Shaping an antibody Fv against a cold-shock domain

A phenylalanine sat on a short helix of the target, offering a greasy ring among mostly polar neighbours. That helix, with the strands and loops around it, formed our site on a cold-shock DNA-binding domain protein from Alphaproteobacteria. The binder was an antibody Fv. Every structure and binding effect here came from computation, and none from measurement.

The target had this sequence: MTIGTVKFFNTDKGYGFIAPENGGNDSFVHFSAVQQAGMATLSKDQRLSYEVETDRRGKQSAINLASA

The starting Fv read as follows: VH: EVQLLESGGGLVQPGGSLRLSCAASGFTFRKYLLSWVRQAPGKGLEWVSSINGKSSNIYYADSVKGRFTISRDNSKNTLYLQMNSLRAEDTAVYYCARDPRPFSRDPSDGVVWGQGTTVTVSS VL: QAVLTQPASLSASPGASASLTCTLRSGIRVRLYYIYWYQQKPGSPPQYLLRYLSDSYKQQGSGVPSRFSGSKDASANAGILLISGLQSEDEADYYCMIWYDGALVFGGGTKLTVL

Folding the sequences together gives this model.
């Protein structure tokens, strides 16, 4: 489990990035994970807990989002 | 082998209560989002409630809010649905279902449905 | 006004193809959603067929033949389930579903008849 803040979320393109609170690489977040978490969208600087999972192409993606 | 097995259905009068259970095996239970979905006789599928692995995100259909409570016990690999104040329109087969891991392409990590348990609310 | 709309019925001949549509309500862009598809035969629970977000993010269910495939029609704002080489056992109810704002939302289902 990782805690981080939303750097940005582009609702038209359906993705954004989350910066981990304690350092490390930013995590990509897709709109599908946001909807599955019961959130309509994400806002810049929103604080979240999340897990990181590697997708098919080796990209680290945020999943299991919750308000932190 | 991934399995979900519902139990606890039965005949109950309006206003009564039932507790459904869904026993899971064959996967790392705590990592998966789980849902209850029901189907009234001759009708389509209707979502009831969902709970994520940590129980930090819990959601209910408007039709059951305040009457039903979803929970899970990860030490027992079991999902629950406490149903109170039952109404005739709650009569249905109740399925538990496991959602896949996000972005999984593994066919073995797809949606899994249980066999269902029947709830009949009748005078 | 329904979030997902499916035609109530569809008929097609053995060996032909059927294209089942799942149309999202105006304002809900199909591009952004995994579209899940389920098959249900009378007296049985639903069976997972596949889900489709894009060609890079799709998942076939275990044991589901490749003649079942998912796609999207952006101009119609719809998810598509294509069943090619129709067989008599494909006669069933077919449901689409999306995750929408924390809820699972099902379409009303399409009864596919293979004549």
């Amino acid at each position: 489990m990782t805690i981080g803040t939303v750097k940005f979320f582009n609702t038209d393109k359906g993705y954004g990035f989350i910066a981990p609170e304690n350092g490390g690489n930013d995590s990509f977040v897709h709109f599908s994970a946001v909807q599955q978490a019961g959130m309509a969208t994400l806002s810049k600087d929103q604080r979240l807990s999340y897990e990181v999972e590697t997708d098919r192409r080796g990209k680290q993606s945020a999943i299991n989002l919750a308000s932190a | 082998e991934v399995q979900l097995l519902e139990s606890g259905g039965g005949l109950v009068q309006p206003g009564g209560s039932l507790r459904l259970s869904c026993a899971a095996s064959g996967f790392t239970f705590r990592k998966y989002l789980l849902s209850w979905v029901r189907q009234a006789p001759g009708k389509g599928l209707e979502w009831v409630s969902s709970i994520n692995g940590k129980s930090s995100n819990i959601y209910y259909a408007d039709s059951v809010k305040g009457r039903f409570t979803i929970s899970r016990d990860n030490s027992k690999n079991t999902l629950y649905l406490q149903m109170n104040s039952l109404r005739a329109e709650d009569t249905a087969v109740y399925y538990c279902a496991r959602d896949p891991r996000p972005f999984s392409r593994d066919p073995s990590d797809g949606v899994v449905w249980g066999q269902g348990t029947t709830v009949t609310v009748s005078s | 006004q329904a979030v997902l709309t499916q035609p109530a019925s569809l008929s097609a001949s053995p060996g032909a193809s059927a294209s089942l549509t799942c149309t999202l309500r105006s304002g809900i862009r199909v591009r952004l959603y995994y579209i899940y598809w389920y098959q249900q035969k009378p007296g049985s629970p639903p069976q997972y067929l596949l889900r489709y977000l894009s060609d890079s993010y799709k998942q076939q269910g275990s044991g589901v033949p490749s003649r079942f495939s998912g796609s999207k029609d952006a101009s119609a704002n719809a998810g598509i389930l294509l069943i090619s080489g129709l067989q008599s056992e494909d006669e069933a109810d077919y449901y689409c579903m999306i995750w929408y704002d924390g809820a699972l939302v099902f379409g009303g289902g399409t009864k596919l008849t293979v004549l």

Residues were numbered sequentially along each chain, not by an antibody convention. At the outset, VL lay against target Phe31 and its neighbours, while VH reached from target Gln36 across to Glu53 and Ile63. Each candidate carried one or more swaps and was compared with the baseline, the best design up to that point.

We began in CDR-L1, where the model said VL L32R greatly weakened the interface. The leucine had rested against target Phe31, and with arginine there the Fv could no longer be placed reliably. A compact hydrocarbon probably suited that ring better than a long, charged side chain that prefers water.

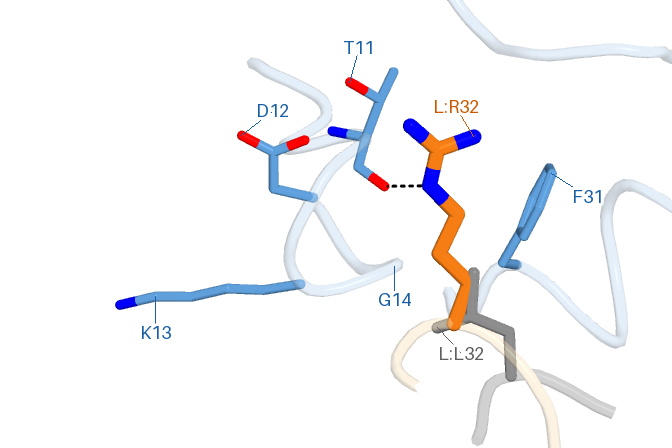
VL L32R beside target Phe31, Asp12 and Lys13, with the old side chain gray, the new one orange and target residues blue. The close-ups each come from a single predicted structure, whose polar contacts are dashed; the text counts only contacts that most of the models share.

With VH N57Q in place, the binder was predicted to fall far below the baseline. Asn57, in CDR-H2, had made a hydrogen bond to the backbone of target Leu65, whereas the glutamine candidate had no trustworthy bound arrangement. Glutamine offers the same amide one carbon farther out, so reach may have mattered as much as chemistry.

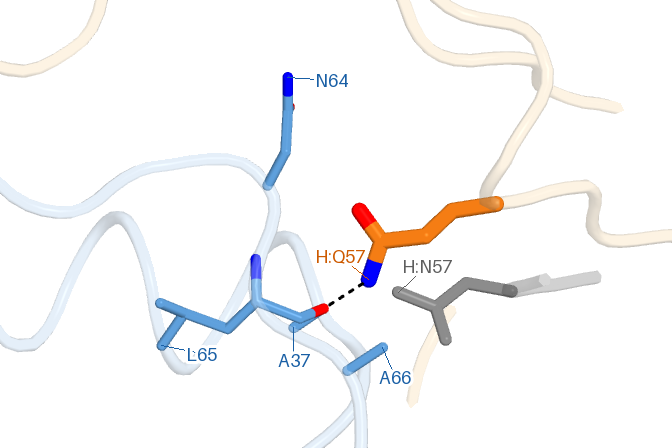
VH N57Q near target Ala37, Asn64, Leu65 and Ala66.

The VH P102L swap seemed to help predicted binding, and it became the baseline. Proline at this CDR-H3 position had touched target Ile63. Leucine kept that contact and also reached Ser32, Ala33 and Gln36 on the target helix. The likely benefit was a longer nonpolar side chain filling the space between helix and strand.

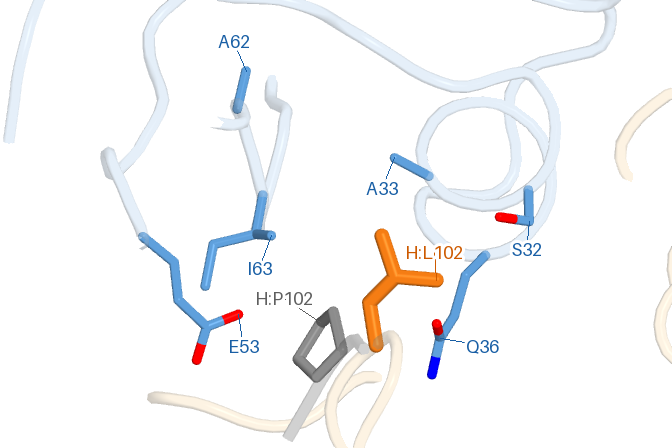
VH P102L among target Ser32, Ala33, Gln36 and Ile63.

Following VH R105A, the complex showed essentially unchanged binding in the model, and the baseline stood. The CDR-H3 arginine had leaned on target Arg56, bringing like charges together. Alanine still touched Arg56 without that repulsion. Perhaps the repulsion had been mild, or relieving it was offset by the smaller contact surface.

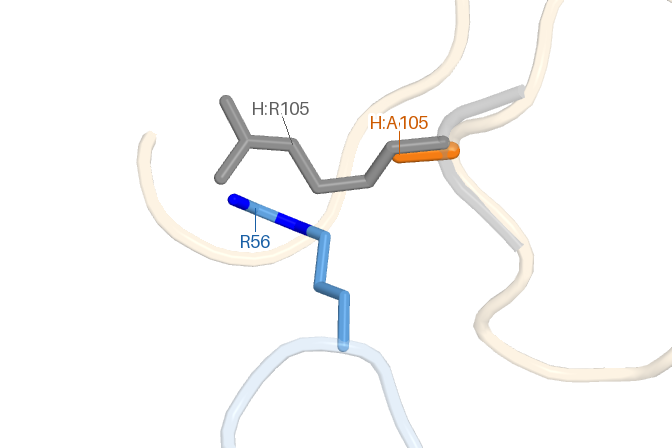
VH R105A beside target Arg56, with the old binder laid onto the new pose.

The model said VH Y59I left the interface about as strong as before, so it was not adopted. In the baseline, this CDR-H2 tyrosine lay over target Gly38 and Met39 and hydrogen-bonded to the Gly38 backbone. Isoleucine only grazed target Gln36 and Gly38, which suggested that the tyrosine's tidy contacts had contributed little overall.

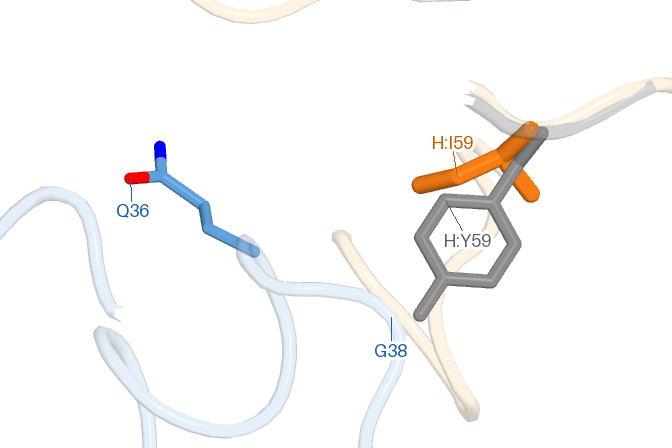
VH Y59I near target Gln36 and Gly38, with the old binder superimposed on the new pose.

With VH D99S in place, the binder roughly matched the baseline in the prediction, and aspartate stayed. Asp99, in CDR-H3, had hydrogen-bonded to target Gln36, which the shorter serine scarcely reached. The loop's other contacts shifted too: VH Arg101 took over from Leu102 against target Ile63, the VH Ser104 backbone bonded to target Glu53, and VH Arg105 met target Asp55 and eased away from the charge of Arg56. Those adjustments may have covered the loss.

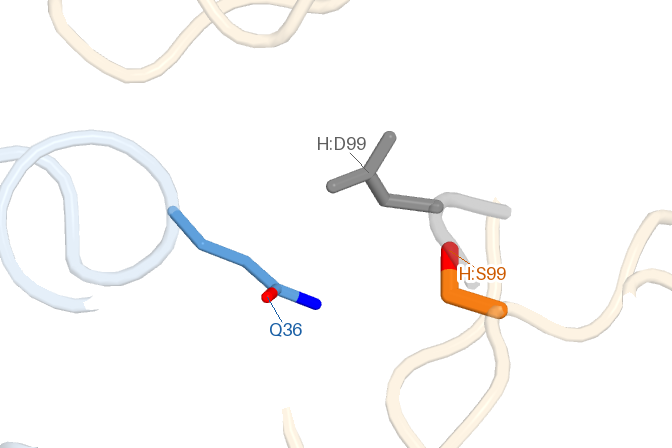
VH D99S next to target Gln36.

The paired VH N57I/R101L swap appeared to hurt predicted binding badly, leaving no dependable placement of the Fv. In this baseline, VH Asn57 bonded to the backbone of target Ala37, Leu65 and Ser67, while VH Arg101 in CDR-H3 formed a salt bridge with target Glu51. Hydrocarbon side chains could supply neither interaction. The earlier glutamine result made position 57 a suspect, but this pair could not apportion the blame.

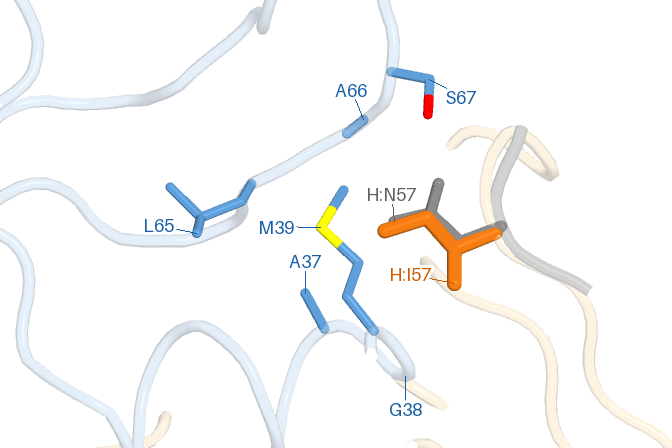
VH N57I near target Ala37, Met39, Leu65 and Ser67, with the variant laid onto the earlier design's pose.

Following VH K54L, computed binding was about the same, and the swap was left behind. The CDR-H2 lysine had brushed target Met1, Ser49 and Ala66, and leucine merely brushed Glu51. Elsewhere, VH Tyr59 traded its contact with target Gly38 for a bond to the Gln36 backbone, and VL Arg31 met target Lys13. Position 54 seemed too peripheral here for the choice to matter much.

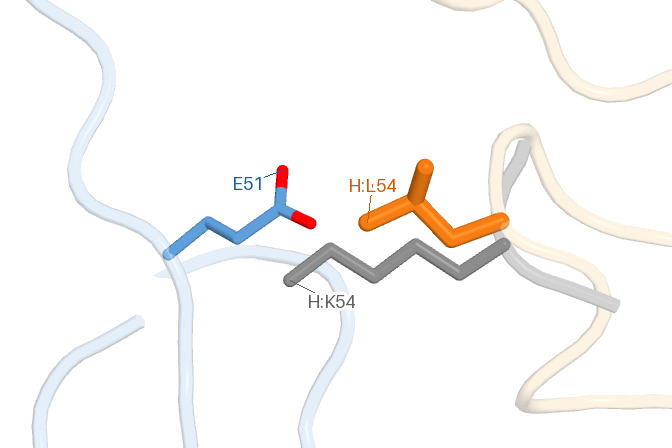
VH K54L near target Glu51, with the old binder laid onto the new pose.

According to the model, VH G53N/F103M strengthened the interface, and both swaps joined Leu102 in the baseline. Gly53 in CDR-H2 had made no consistent target contact, whereas asparagine formed a hydrogen bond to target Asn64. In CDR-H3, methionine lay against target His30, as phenylalanine had. The new bond was a tempting explanation, but flexible methionine might also have fitted better, and neither swap was tried alone.

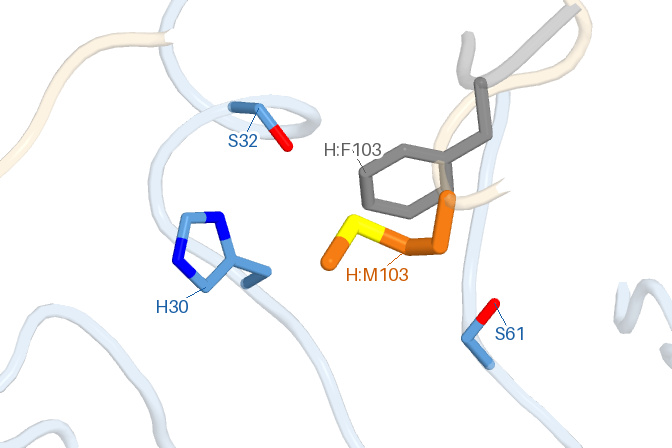
VH F103M beside target His30, Ser32 and Ser61.

With VL W99I in place, the binder was predicted to underperform the baseline. Both side chains at this CDR-L3 position touched target Gln36, but VH contacts were reshuffled. Hydrogen bonds from VH Asn53 to target Asn64 and from VH Asp99 to target Gln36 disappeared, while the gains included a salt bridge from VH Arg101 to target Glu51. The broad tryptophan ring may have helped set how the whole Fv sat on the helix.

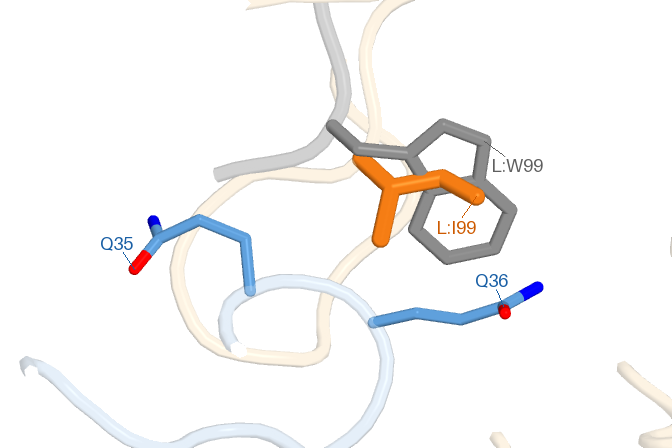
VL W99I against target Gln35 and Gln36.

The VL D101L swap seemed to improve modelled binding, and it was carried forward. This CDR-L3 residue bonded to target Gln35 through its own backbone, so the bond survived the change of side chain. Leucine then added a contact with target Ala40, in the loop after the helix. That small nonpolar surface plausibly favored a hydrocarbon neighbour over a carboxylate.

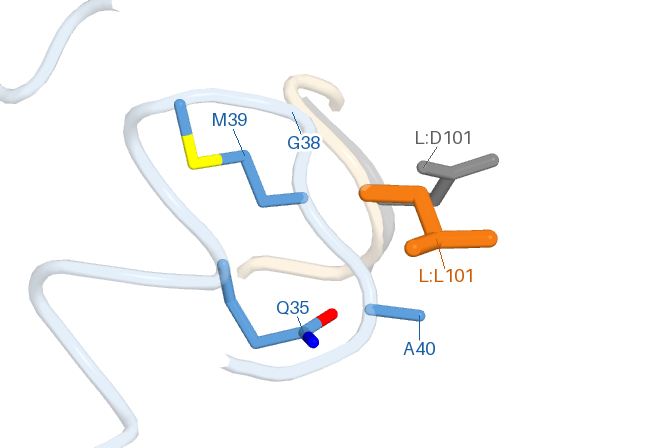
VL D101L near target Gln35, Gly38, Met39 and Ala40.

Following VH M103L, the complex showed little change in predicted binding, so methionine remained. Leucine met target His30 just as methionine had, although a hydrogen bond from VL Tyr57 to target Lys59 was lost. The histidine ring apparently accepted either of these similarly sized nonpolar partners.

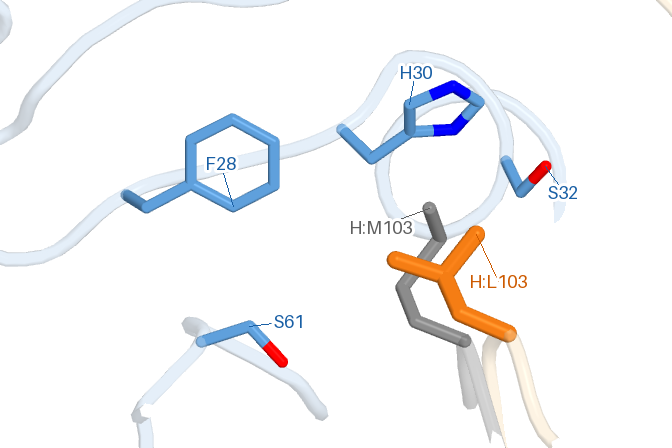
VH M103L among target Phe28, His30, Ser32 and Ser61.

The model said VH K31R left the interface intact, with no gain to carry forward. Neither lysine nor arginine at this CDR-H1 position held a lasting contact with the target. The swap kept the positive charge, so there was presumably little for the target to notice.

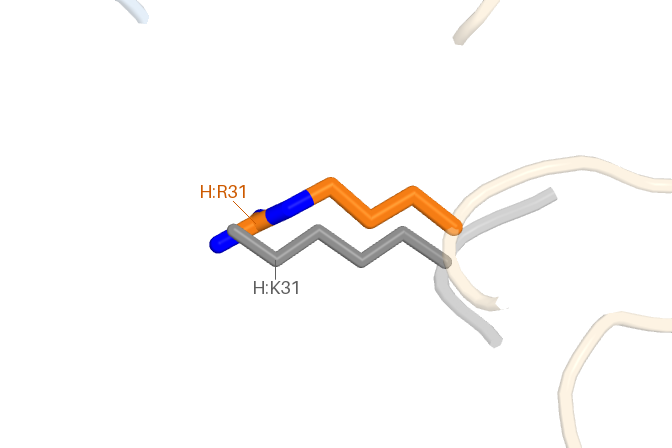
VH K31R, with no target residue close enough to be drawn.

With VH R101H and VL Y33K in place together, the binder trailed far behind the baseline in the prediction. VH Arg101 had by now formed its salt bridge with target Glu53; histidine still touched that residue but lost the charge pairing. VL Tyr33, in CDR-L1, had covered target Phe31 and Gln35, whereas lysine hydrogen-bonded to Gln35 and left the ring. The bond from VH Asn52 to target Asn64 also went. Either swap could have done the damage, or both.

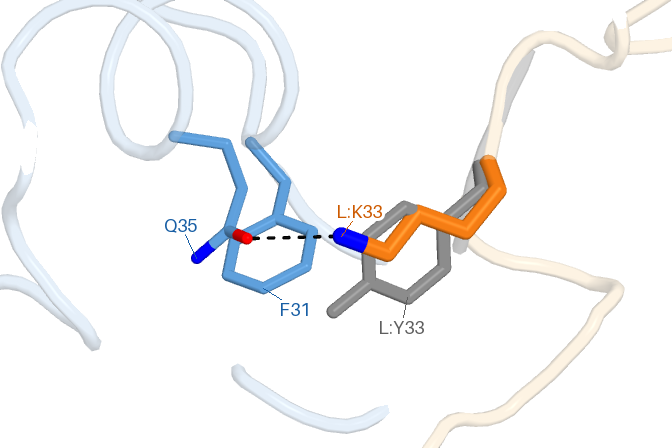
VL Y33K beside target Phe31 and Gln35.

The VL L101N swap appeared to hurt computed binding, and leucine stayed. Asparagine preserved the backbone bond to target Gln35 but gave up the contact with Ala40, and VL Tyr57 lost its bond to target Lys59. Since leucine had now beaten both aspartate and neutral asparagine, its advantage probably involved nonpolar contact, beyond simply removing a charge.

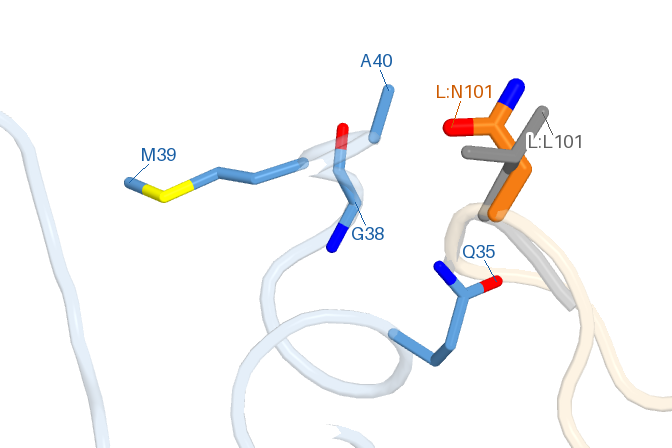
VL L101N near target Gln35, Gly38, Met39 and Ala40.

Following VH D106Y/VL G102Q, predicted binding was severely impaired, and the model could not settle on a credible complex. VH Asp106 in CDR-H3 had formed a salt bridge with target Arg56, and VL Gly102 in CDR-L3 had bonded backbone to backbone with target Gln35. Tyrosine removed the charge, while glutamine may have crowded a close approach that glycine allowed. Their separate effects remained unknown.

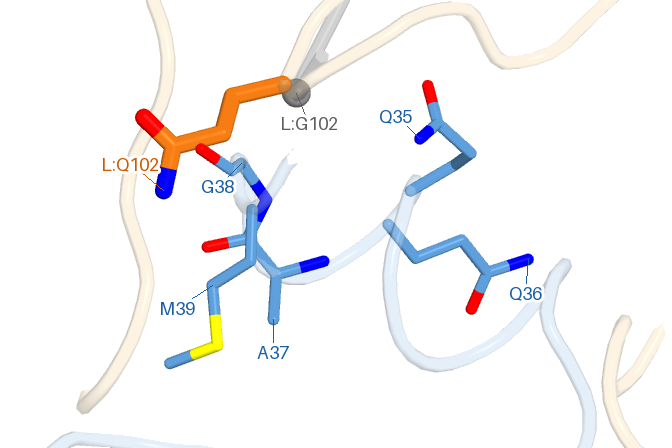
VL G102Q near target Gln35, Gln36 and Gly38, with the variant laid onto the earlier design's pose.

The model said VL W99T weakened the interface, so tryptophan was retained. Threonine still touched target Gln36, but VH Asn52 and Asn53 lost their bonds to target Asn64, and VH Lys54 left target Glu51. New contacts from VH Leu33 to target Gln36 and VH Arg101 to Glu51 did not make up the difference. As with isoleucine, a smaller residue here seemed to disturb the fit of the neighbouring chain.

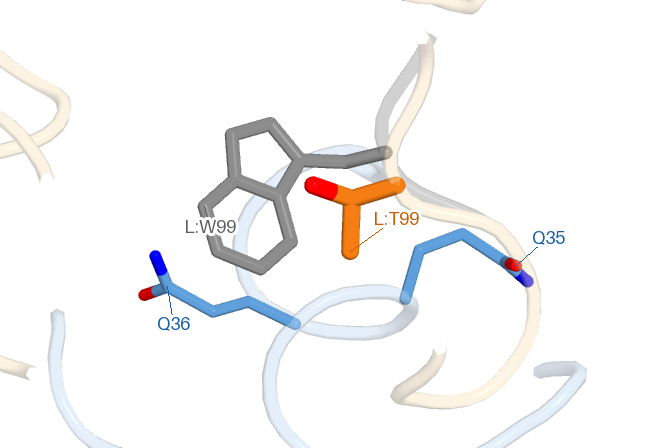
VL W99T against target Gln35 and Gln36.

The best design overall therefore carried VH G53N/P102L/F103M and VL D101L. It was predicted to bind far better than the starting Fv, and its interface was modelled with confidence.

Its sequence was: VH: EVQLLESGGGLVQPGGSLRLSCAASGFTFRKYLLSWVRQAPGKGLEWVSSINNKSSNIYYADSVKGRFTISRDNSKNTLYLQMNSLRAEDTAVYYCARDPRLMSRDPSDGVVWGQGTTVTVSS VL: QAVLTQPASLSASPGASASLTCTLRSGIRVRLYYIYWYQQKPGSPPQYLLRYLSDSYKQQGSGVPSRFSGSKDASANAGILLISGLQSEDEADYYCMIWYLGALVFGGGTKLTVL

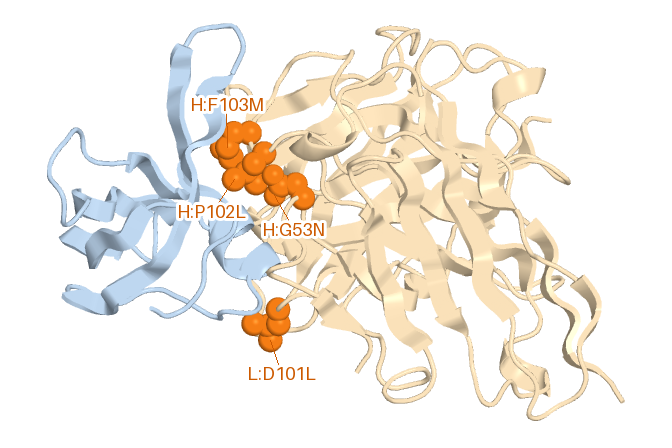
The whole final complex, with the target pale blue, the binder pale orange and the side chains changed by VH G53N/P102L/F103M and VL D101L as orange spheres.

So what did this target want from a binder? The predictions favored nonpolar side chains around its helix. The clearest cases were leucine at VH 102, between target Ala33 and Ile63, and leucine at VL 101, against target Ala40. They also favored keeping the large VL Trp99 on target Gln36 and VL Leu32 on target Phe31, probably with VL Tyr33 alongside. Either methionine or leucine served at VH 103 against target His30.

Around that patch, the favored design used well-matched polar partners: the short amide of VH Asn57 at the target Leu65 backbone, and VH Asn52 and Asn53 at target Asn64. VH Arg101 and Asp106 faced opposite charges on target Glu53 and Arg56, and VL Gly102 lay close to the target Gln35 backbone. Of these, only Asn57 was changed on its own, so the case for the others was less direct.

The predictions argued against putting arginine at VL 32 beside the target's phenylalanine, lengthening VH Asn57, shrinking VL Trp99 or making VL 101 polar, and they suggested caution about removing the salt bridges. VH positions 31, 54, 59, 99 and 105 tolerated the swaps tried, but offered no predicted gain from them.